# Fitting a minibinder to the loops of a chorismate mutase

An isoleucine sits between a proline and a leucine in the loop that opens this target's chain, part of a greasy patch in a site otherwise rich in positive charge. The target is a chorismate mutase from Spirochaetota, possibly just one domain of it, and the binder is an 81-residue helical miniprotein. Every structure and outcome here comes from computation, with no affinity ever measured.

Target: MPILKKLLDVRGAISFKEDNYSSIESAILKFFSVFFNKNKLKNANILSVIVVAPPSLKSCYPCSILRKNGFTFPCITVSDILVDGTPQNILRFLIRIKSHRKVEALYLEEAENLLRNIDKNNTES

Starting binder: NKKLAKKFLKLGWKIVKADDDEDEAKARKQFMKALSKIKGPKYKKKIIKVLEEAAEKDDEDKNDEVAATIDKIIAEDKAAN

Modelled complex:
């Protein structure tokens, strides 16, 4: 583990409105703008990102959007599994970070509802 | 010995604030070189811990306090080794 920085794995999620480039781009950029600002992060803090997309997503590759917008960290997009009742308009993120600060998970828009409901209903994921 | 304590602190903040991997690696190399002047492994660990706690708080207004703590650790290393 590097001196003065901790290795962290941090989760996040945001909803998107429609399966098209503009909506996916808006969701991704909002998520990362808020995440970086809230946690005072720079690209150098991010070791890697896995984007978990719903299996129905057809419009674009989320990681291509990140690269085009100056996010140079390694990124791969994977498909989620289909579980009955799971929303199909959520992008989920697993972010590996090196940081001298604590970094908090971030759940935005409709993804906030998933976070608030997890402990209440004892429904997992 | 205040000079060495301030060097540890300066290099610690350089590591924390590095904009890319190349700048971070350079600062880490300089930090490890400075750390090699500390003889006891116990005291190397103490200096690192003090710096890690200061970095987590992200408060440069406390630099004088942190430097004084490190200077004391350096003096203890010299007395023991």
């Amino acid at each position: 583990m590097p001196i003065l920085k901790k290795l962290l794995d941090v989760r996040g999620a945001i909803s998107f409105k429609e399966d098209n480039y503009s909506s996916i781009e808006s969701a991704i950029l909002k998520f990362f703008s808020v995440f970086f600002n809230k946690n005072k992060l720079k690209n150098a803090n991010i070791l890697s990102v896995i984007v978990v997309a719903p299996p129905s997503l057809k419009s674009c590759y989320p990681c291509s959007i990140l690269r085009k917008n100056g996010f140079t960290f390694p990124c791969i997009t994977v498909s989620d599994i289909l579980v009955d009742g799971t929303p199909q308009n959520i992008l989920r993120f697993l972010i590996r970070i090196k940081s001298h600060r604590k970094v908090e998970a971030l759940y935005l828009e409709e993804a906030e509802n998933l976070l608030r409901n997890i402990d209440k209903n004892n429904t997992e994921s | 010995n205040k000079k060495l304590a301030k060097k540890f602190l300066k290099l610690g903040w350089k590591i924390v604030k590095a904009d890319d991997d190349e700048d971070e690696a350079k600062a880490r190399k300089q930090f490890m070189k400075a750390l090699s002047k500390i003889k006891g492994p116990k005291y190397k660990k103490k200096i690192i811990k003090v710096l890690e706690e200061a970095a987590e708080k992200d408060d440069e207004d406390k630099n004088d306090e942190v430097a004084a703590t490190i200077d004391k650790i350096i003096a203890e290393d010299k007395a023991a080794n």

In the starting model, the binder's I15, R28, I48 and E52 gather around the target's P2, I3 and L4. The binder also forms salt bridges, pairing D19 with the target's K42, D21 with K98, E24 with K5 and K98, E56 with K6, and D58 with R101.

Each trial mutates the baseline, meaning the best binder so far. Mutations always belong to the binder.

## Trial 1: A18V, R28Y, D58W

Relative to the baseline, A18V, R28Y and D58W make the predicted interaction weaker. In the baseline, R28 in helix 2 rests against the target's P2 and hydrogen-bonds to the I3 backbone, while the loop residues A18 and D58 respectively graze A44 and pair with R101. Tryptophan cannot replace that salt bridge, but the variant has no reliable pose, so the cause stays open.

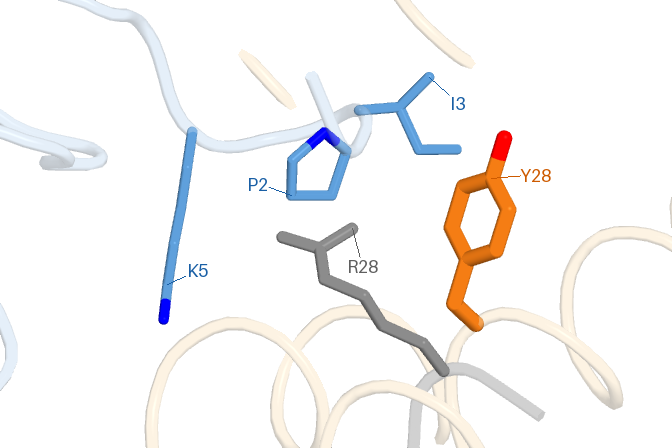
R28Y beside the target's P2, I3 and K5, with the old side chain gray, the new one orange and target residues blue. Only one of the repeated predictions is pictured each time, with dashes for its possible hydrogen bonds; a bond that most other predictions lack is treated as absent in the text.

## Trial 2: I15R

The I15R variant is predicted to bind far less tightly than the baseline. I15, in helix 1, leans on the target's L4 and makes a backbone hydrogen bond to K5. The mutant cannot be placed with confidence. A long, positive side chain probably suits neither the greasy leucine nor the lysine beside it.

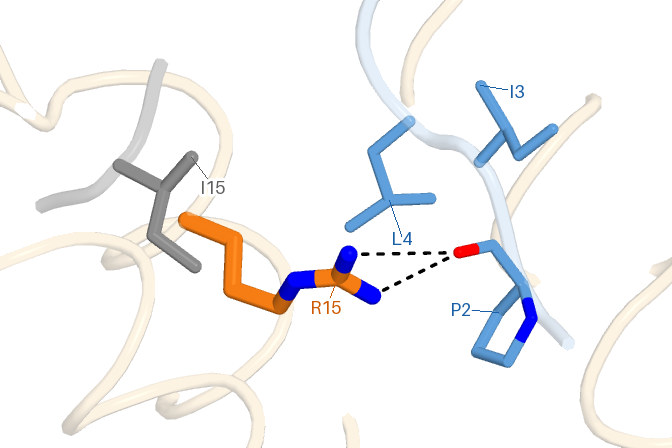
I15R with the target's P2, I3 and L4.

## Trial 3: E56Y

With E56Y, the modelled grip on the target loosens. This helix 3 glutamate gives up its salt bridge to the target's K6, and the tyrosine lies against R101 instead. Aromatic rings often pair well with arginine, but here that seems a poor trade for an opposite charge.

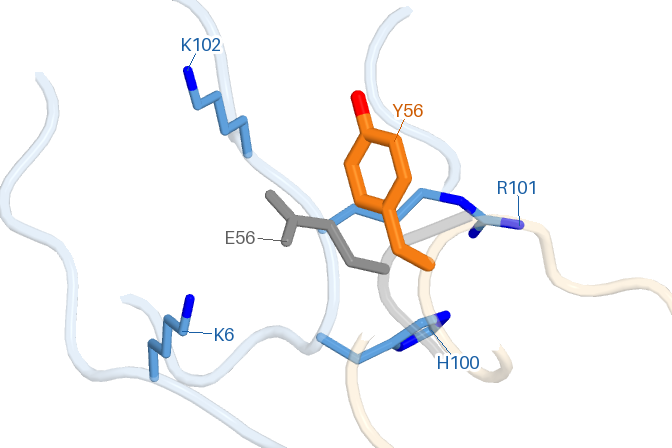
E56Y among the target's K6, H100, R101 and K102.

## Trial 4: D59L

D59L strengthens the predicted interaction and becomes part of the baseline. Neither aspartate nor leucine at this loop position keeps up any contact with the target. The gains come elsewhere: the binder's A18 and A55 form backbone hydrogen bonds to the target's K5 and H100 respectively, and D19 settles against A44. The effect looks indirect, perhaps through the shape of the loop after helix 3.

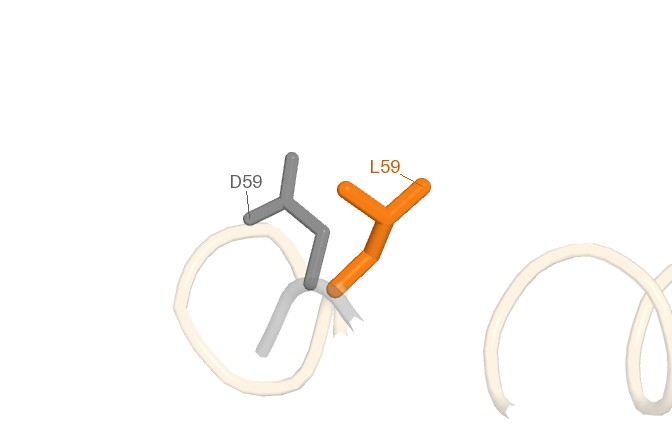
D59L, with no target residue close enough to draw.

## Trial 5: E52W, E56N, D58E

The variant carrying E52W, E56N and D58E is expected to bind much less tightly than the baseline. At this stage, E52 in helix 3 touches the target's L4 and hydrogen-bonds to its backbone. E56 pairs with K102, and D58 with K40 and R101, while also hydrogen-bonding to H100. The mutations remove acids or change their reach, but without a trustworthy pose none can be singled out.

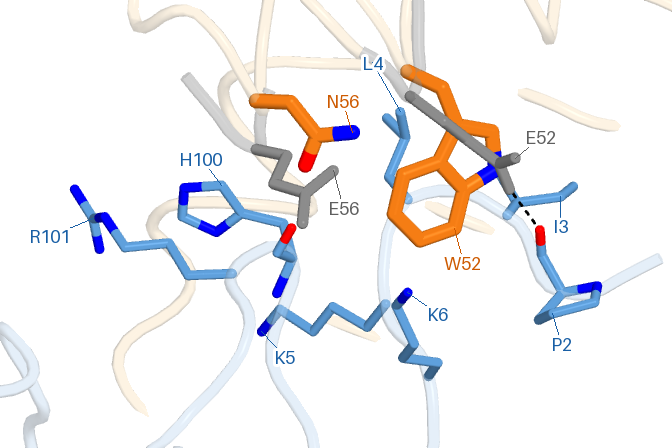
E52W and E56N near the target's L4, K6, H100 and R101.

## Trial 6: R28E, M32L, T69A

The computed grip tightens with R28E, M32L and T69A, and all three carry forward. E28 keeps the hydrogen bond to the target's I3 backbone but lies against I3 rather than P2. Further along helix 2, L32 meets I3, which methionine only brushed. Position 69, in helix 4, stays out of the interface.

The binder's I15 also reaches I3 as I48 leaves it, L51 meets L4, and K17 gains a backbone hydrogen bond to K42. The A18 bond to K5 and the D19 contact with A44 disappear. A snugger fit around I3 and less positive charge near a basic target are both plausible explanations.

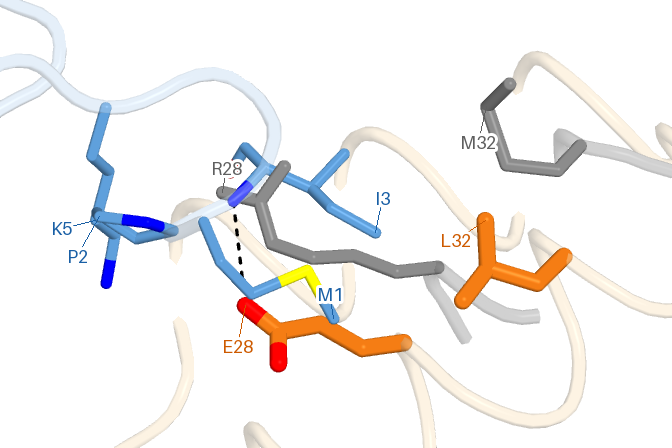
R28E and M32L around the target's M1, P2, I3 and K5.

## Trial 7: E28V, F31I, A55Y

Together, E28V, F31I and A55Y make the predicted interaction far weaker. V28 still touches the target's I3, but its side chain cannot hydrogen-bond to the backbone. Nearby in helix 2, I31 only skims the residue that phenylalanine covered, and L32 loses I3 too. In helix 3, Y55 adds L4 to alanine's contact with H100, apparently too little to offset the looser fit around I3.

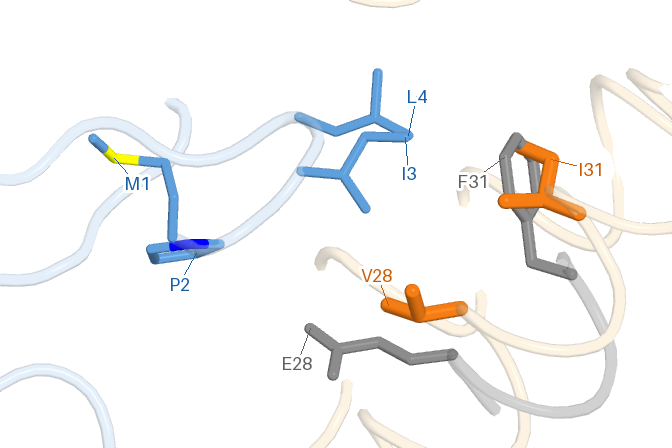
E28V and F31I with the target's M1, P2, I3 and L4.

## Trial 8: F31M, L51Y, E56K

With F31M, L51Y and E56K, the binder is predicted to hold the target much less tightly than the baseline does. F31 and L51 normally cushion the target's I3 and L4, while E56 now just brushes H100 and K102. No dependable pose emerges. Reshaping those hydrophobic contacts could be costly, as could putting a lysine near another lysine.

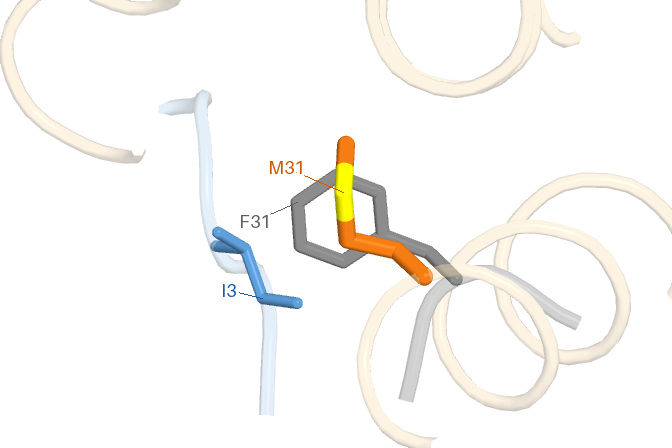
F31M next to the target's I3.

## Trial 9: A18V, E52K, E56D

The modelled grip of the A18V, E52K and E56D variant loosens sharply. In the baseline, E52 rests on the target's L4, while A18 and E56 make only glancing contacts. Reversing one charge and shortening another acid may suit this basic surface poorly, but the pose is too uncertain to tell.

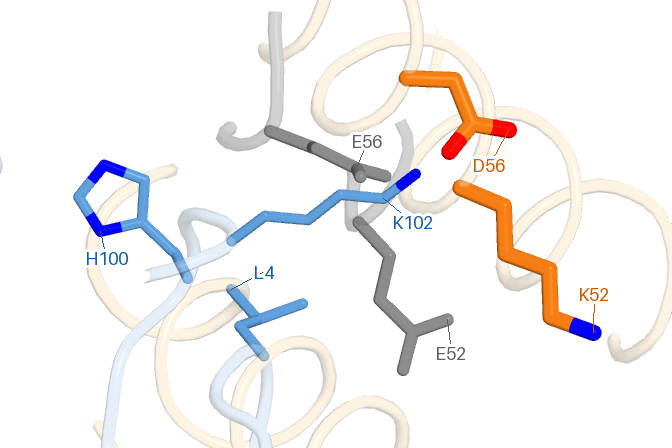
E52K and E56D, with the variant laid onto the baseline's pose, near the target's L4, H100 and K102.

## Trial 10: I15F, D21Y, L51A

Relative to the baseline, I15F, D21Y and L51A weaken the predicted interaction. F15 spreads across the target's I3, L4 and K5 but lacks the backbone hydrogen bond, and A51 hardly reaches L4. In helix 2, Y21 abandons the K98 salt bridge to lie against N43 and A44 and hydrogen-bond to the backbones of N43 and I46. The binder's E28 also lets go of I3. The new contacts seem not to repay these losses.

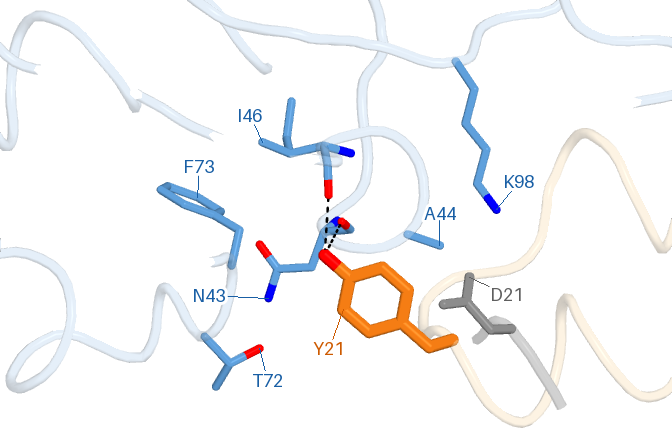
D21Y with the target's N43, A44, I46 and K98.

## Trial 11: E53K

The E53K variant is expected to bind about as tightly as the baseline and is not kept. Neither side chain at this helix 3 position engages the target, though the binder's D58 picks up a hydrogen bond to the target's H100. A charge reversal appears tolerable away from the interface.

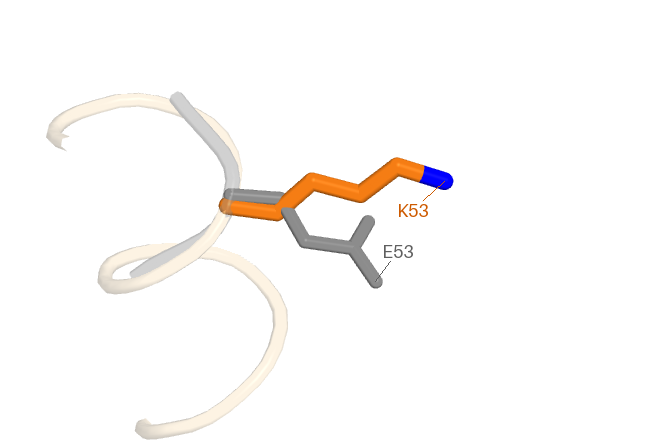
E53K, with no target residue near enough to show.

## Trial 12: I15V, E28Y, E52Q

Under I15V, E28Y and E52Q, the computed grip loosens greatly. V15 keeps the target's L4 but loses I3 and the hydrogen bond to K5. Y28 and Q52 give up their holds on I3 and L4 and merely graze the start of the target chain. The binder's V16 and A18 gain backbone bonds to K5, but the hydrophobic patch looks poorly held.

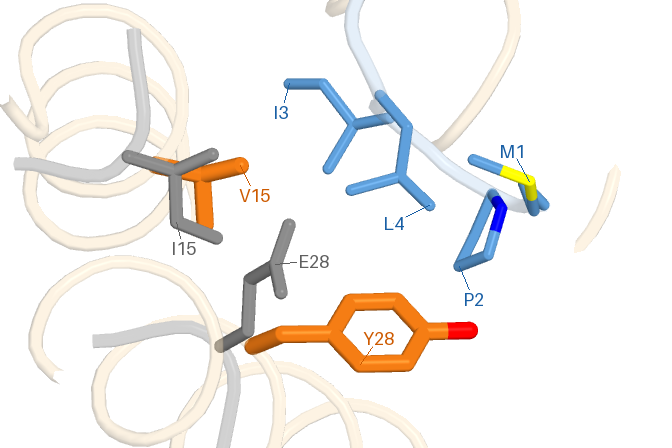
I15V and E28Y beside the target's M1, P2, I3 and L4.

## Trial 13: Q30K, E52K, D71E

Q30K, E52K and D71E leave the predicted interaction weaker. Positions 30 and 71, in helices 2 and 4, have no lasting target contact before or after. K52 lies against the target's L4 as glutamate did, and E56 even gains a salt bridge to K6. The contacts do not explain the decline, though added positive charge might.

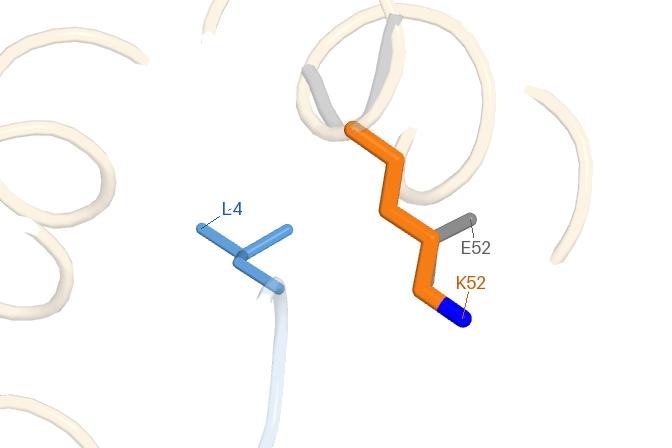
E52K against the target's L4.

## Trial 14: I15V, L51A, E52A

The I15V, L51A and E52A variant is modelled as binding less tightly than the baseline. All three side chains shrink. A52 still meets the target's L4, but V15 and A51 scarcely reach their partners, and the binder's V16 loses L4. E56 again finds K6, which apparently cannot make up for thinner hydrophobic cover.

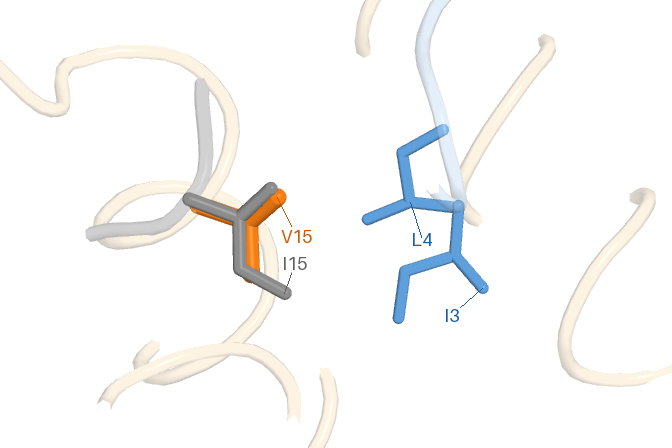
I15V with the target's I3 and L4.

## Trial 15: F8L

With F8L, the predicted grip neither tightens nor loosens appreciably, so the baseline stands. This helix 1 position makes no sustained target contact as either residue, and one hydrophobic side chain seems to serve as well as the other.

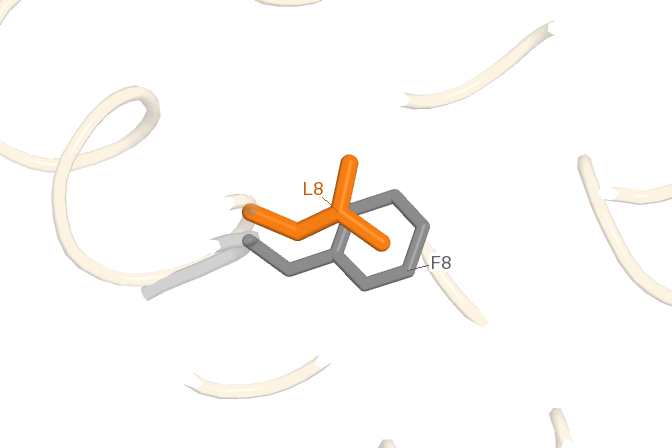
F8L, with no target residue within drawing range.

## Trial 16: E28Y

E28Y alone makes the computed interaction far weaker. Tyrosine still leans on the target's I3, but the charge and the hydrogen bond to the I3 backbone are gone. The binder's L32 also slips off I3, and E24 no longer lies along K5. Simply touching I3 seems insufficient here, and this mutation could explain much of trial 12.

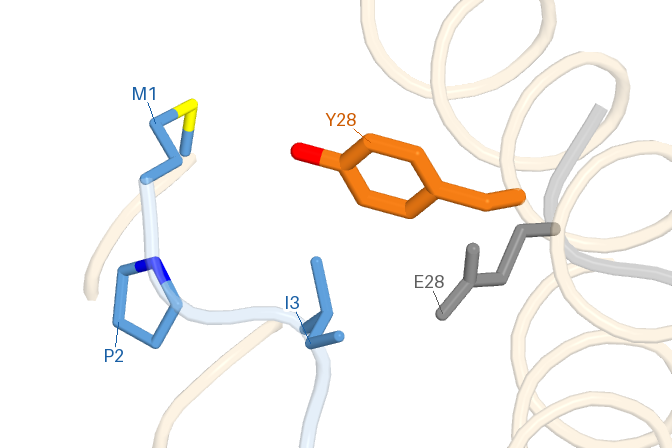
E28Y near the target's M1, P2 and I3.

## Trial 17: F8L, A18M, K33N

The variant with F8L, A18M and K33N is predicted to bind more tightly than the baseline and replaces it. Where alanine brushed the target's K42 and A44, M18 makes a backbone hydrogen bond to K5. L8 and N33, the latter in helix 2, stay clear of the target.

Elsewhere, the binder's D19 returns to A44, E56 pairs with K102 and D58 hydrogen-bonds to H100, while K17 loses its bond to K42. F8L did little alone, which points toward A18M, K33N or the combination. Methionine's new bond uses its backbone, so any benefit may lie in how the loop sits.

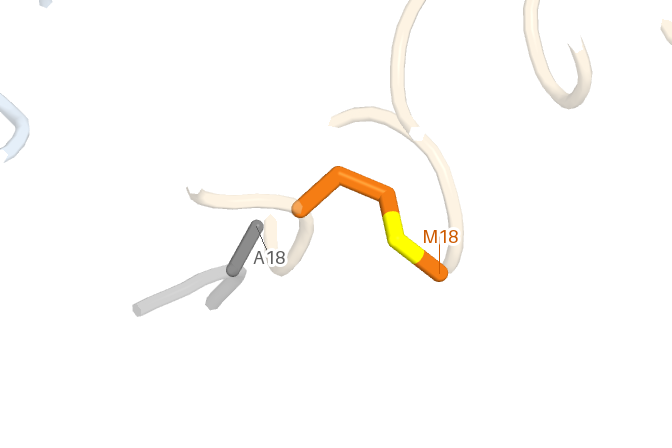
A18M, with no target residue close enough to appear.

## Trial 18: M18F, A55V, E56S

The modelled grip loosens markedly with M18F, A55V and E56S. F18 preserves the backbone bond to the target's K5, and V55 still touches H100. The short, neutral S56 loses the K102 salt bridge, and the binder's D58 drops its bond to H100. The missing acid is a reasonable suspect, echoing trial 3, though it is not isolated here.

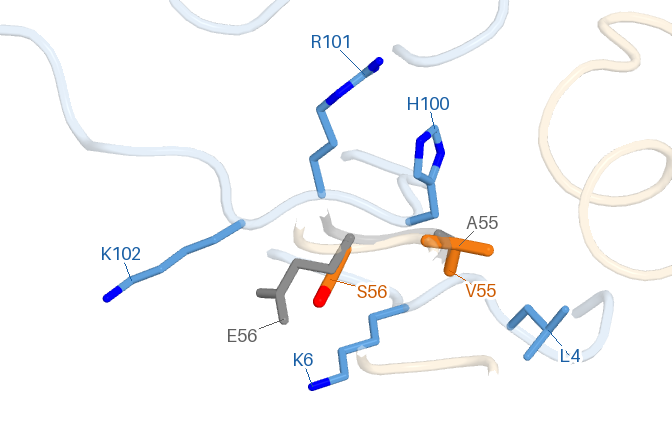
E56S and A55V near the target's H100, R101 and K102.

## Trial 19: E28R

Relative to the baseline, E28R makes the predicted interaction much weaker. The restored arginine touches the target's P2 and I3 and still hydrogen-bonds to the I3 backbone, so that bond alone cannot explain glutamate's advantage. The binder's I15 and L32 lose I3 and L51 loses L4, as I15, I48 and E52 resume their starting contacts. Glutamate probably offers both a more suitable charge and a better fit for its neighbors.

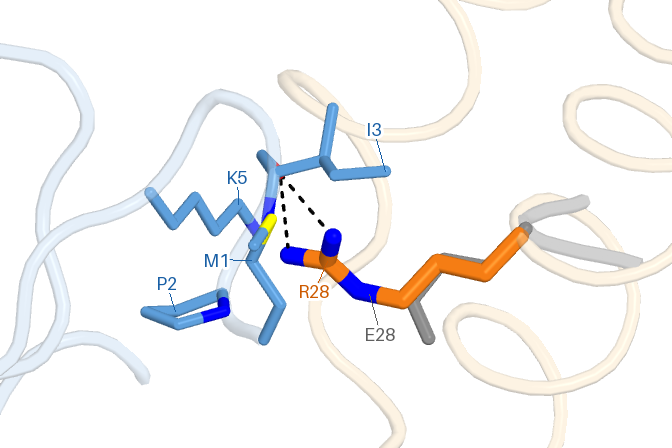
E28R with the target's M1, P2, I3 and K5.

## What this target wants

The best design comes from trial 17 and carries F8L, A18M, R28E, M32L, K33N, D59L and T69A. Its modelled interface is confident, and its predicted binding is far better than the starting binder's.

Final binder: NKKLAKKLLKLGWKIVKMDDDEDEAKAEKQFLNALSKIKGPKYKKKIIKVLEEAAEKDLEDKNDEVAAAIDKIIAEDKAAN

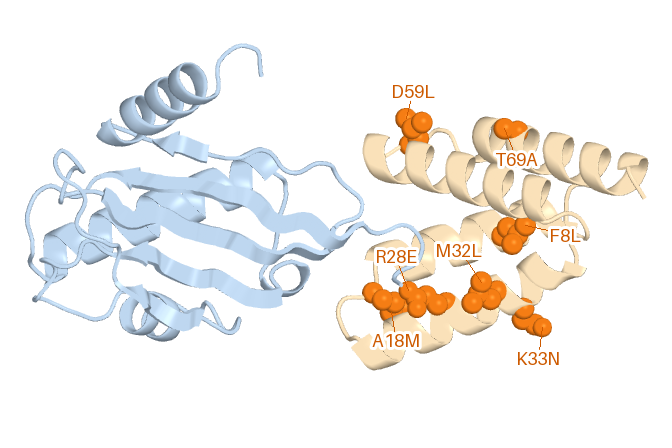
The whole final complex, with the target pale blue, the binder pale orange and side chains that differ from the start as orange spheres.

The predictions favor a close hydrophobic fit around the target's I3 and L4. The binder's I15, F31 and L32 cover I3, while V16, L51 and the stem of E52 cover L4. V16 and A55 meet H100, and the backbones of I15 and M18 hold K5. At position 28 they favor glutamate, which both touches I3 and hydrogen-bonds to its backbone.

Around that center, they favor acids facing the target's basic residues: the binder's D19 with K42, D21 with K98, E24 with K5 and K98, E56 with K102, and D58 with R101. The preference seems local, since away from the interface D59L helps and E53K changes little.

The clearest things to avoid, each tested alone, are arginine at binder position 15, arginine or tyrosine at 28, and tyrosine at 56. Shrinking positions 15, 31 or 51 and putting lysine at 52 also look unfavorable in the models, though that evidence comes only from combined mutations.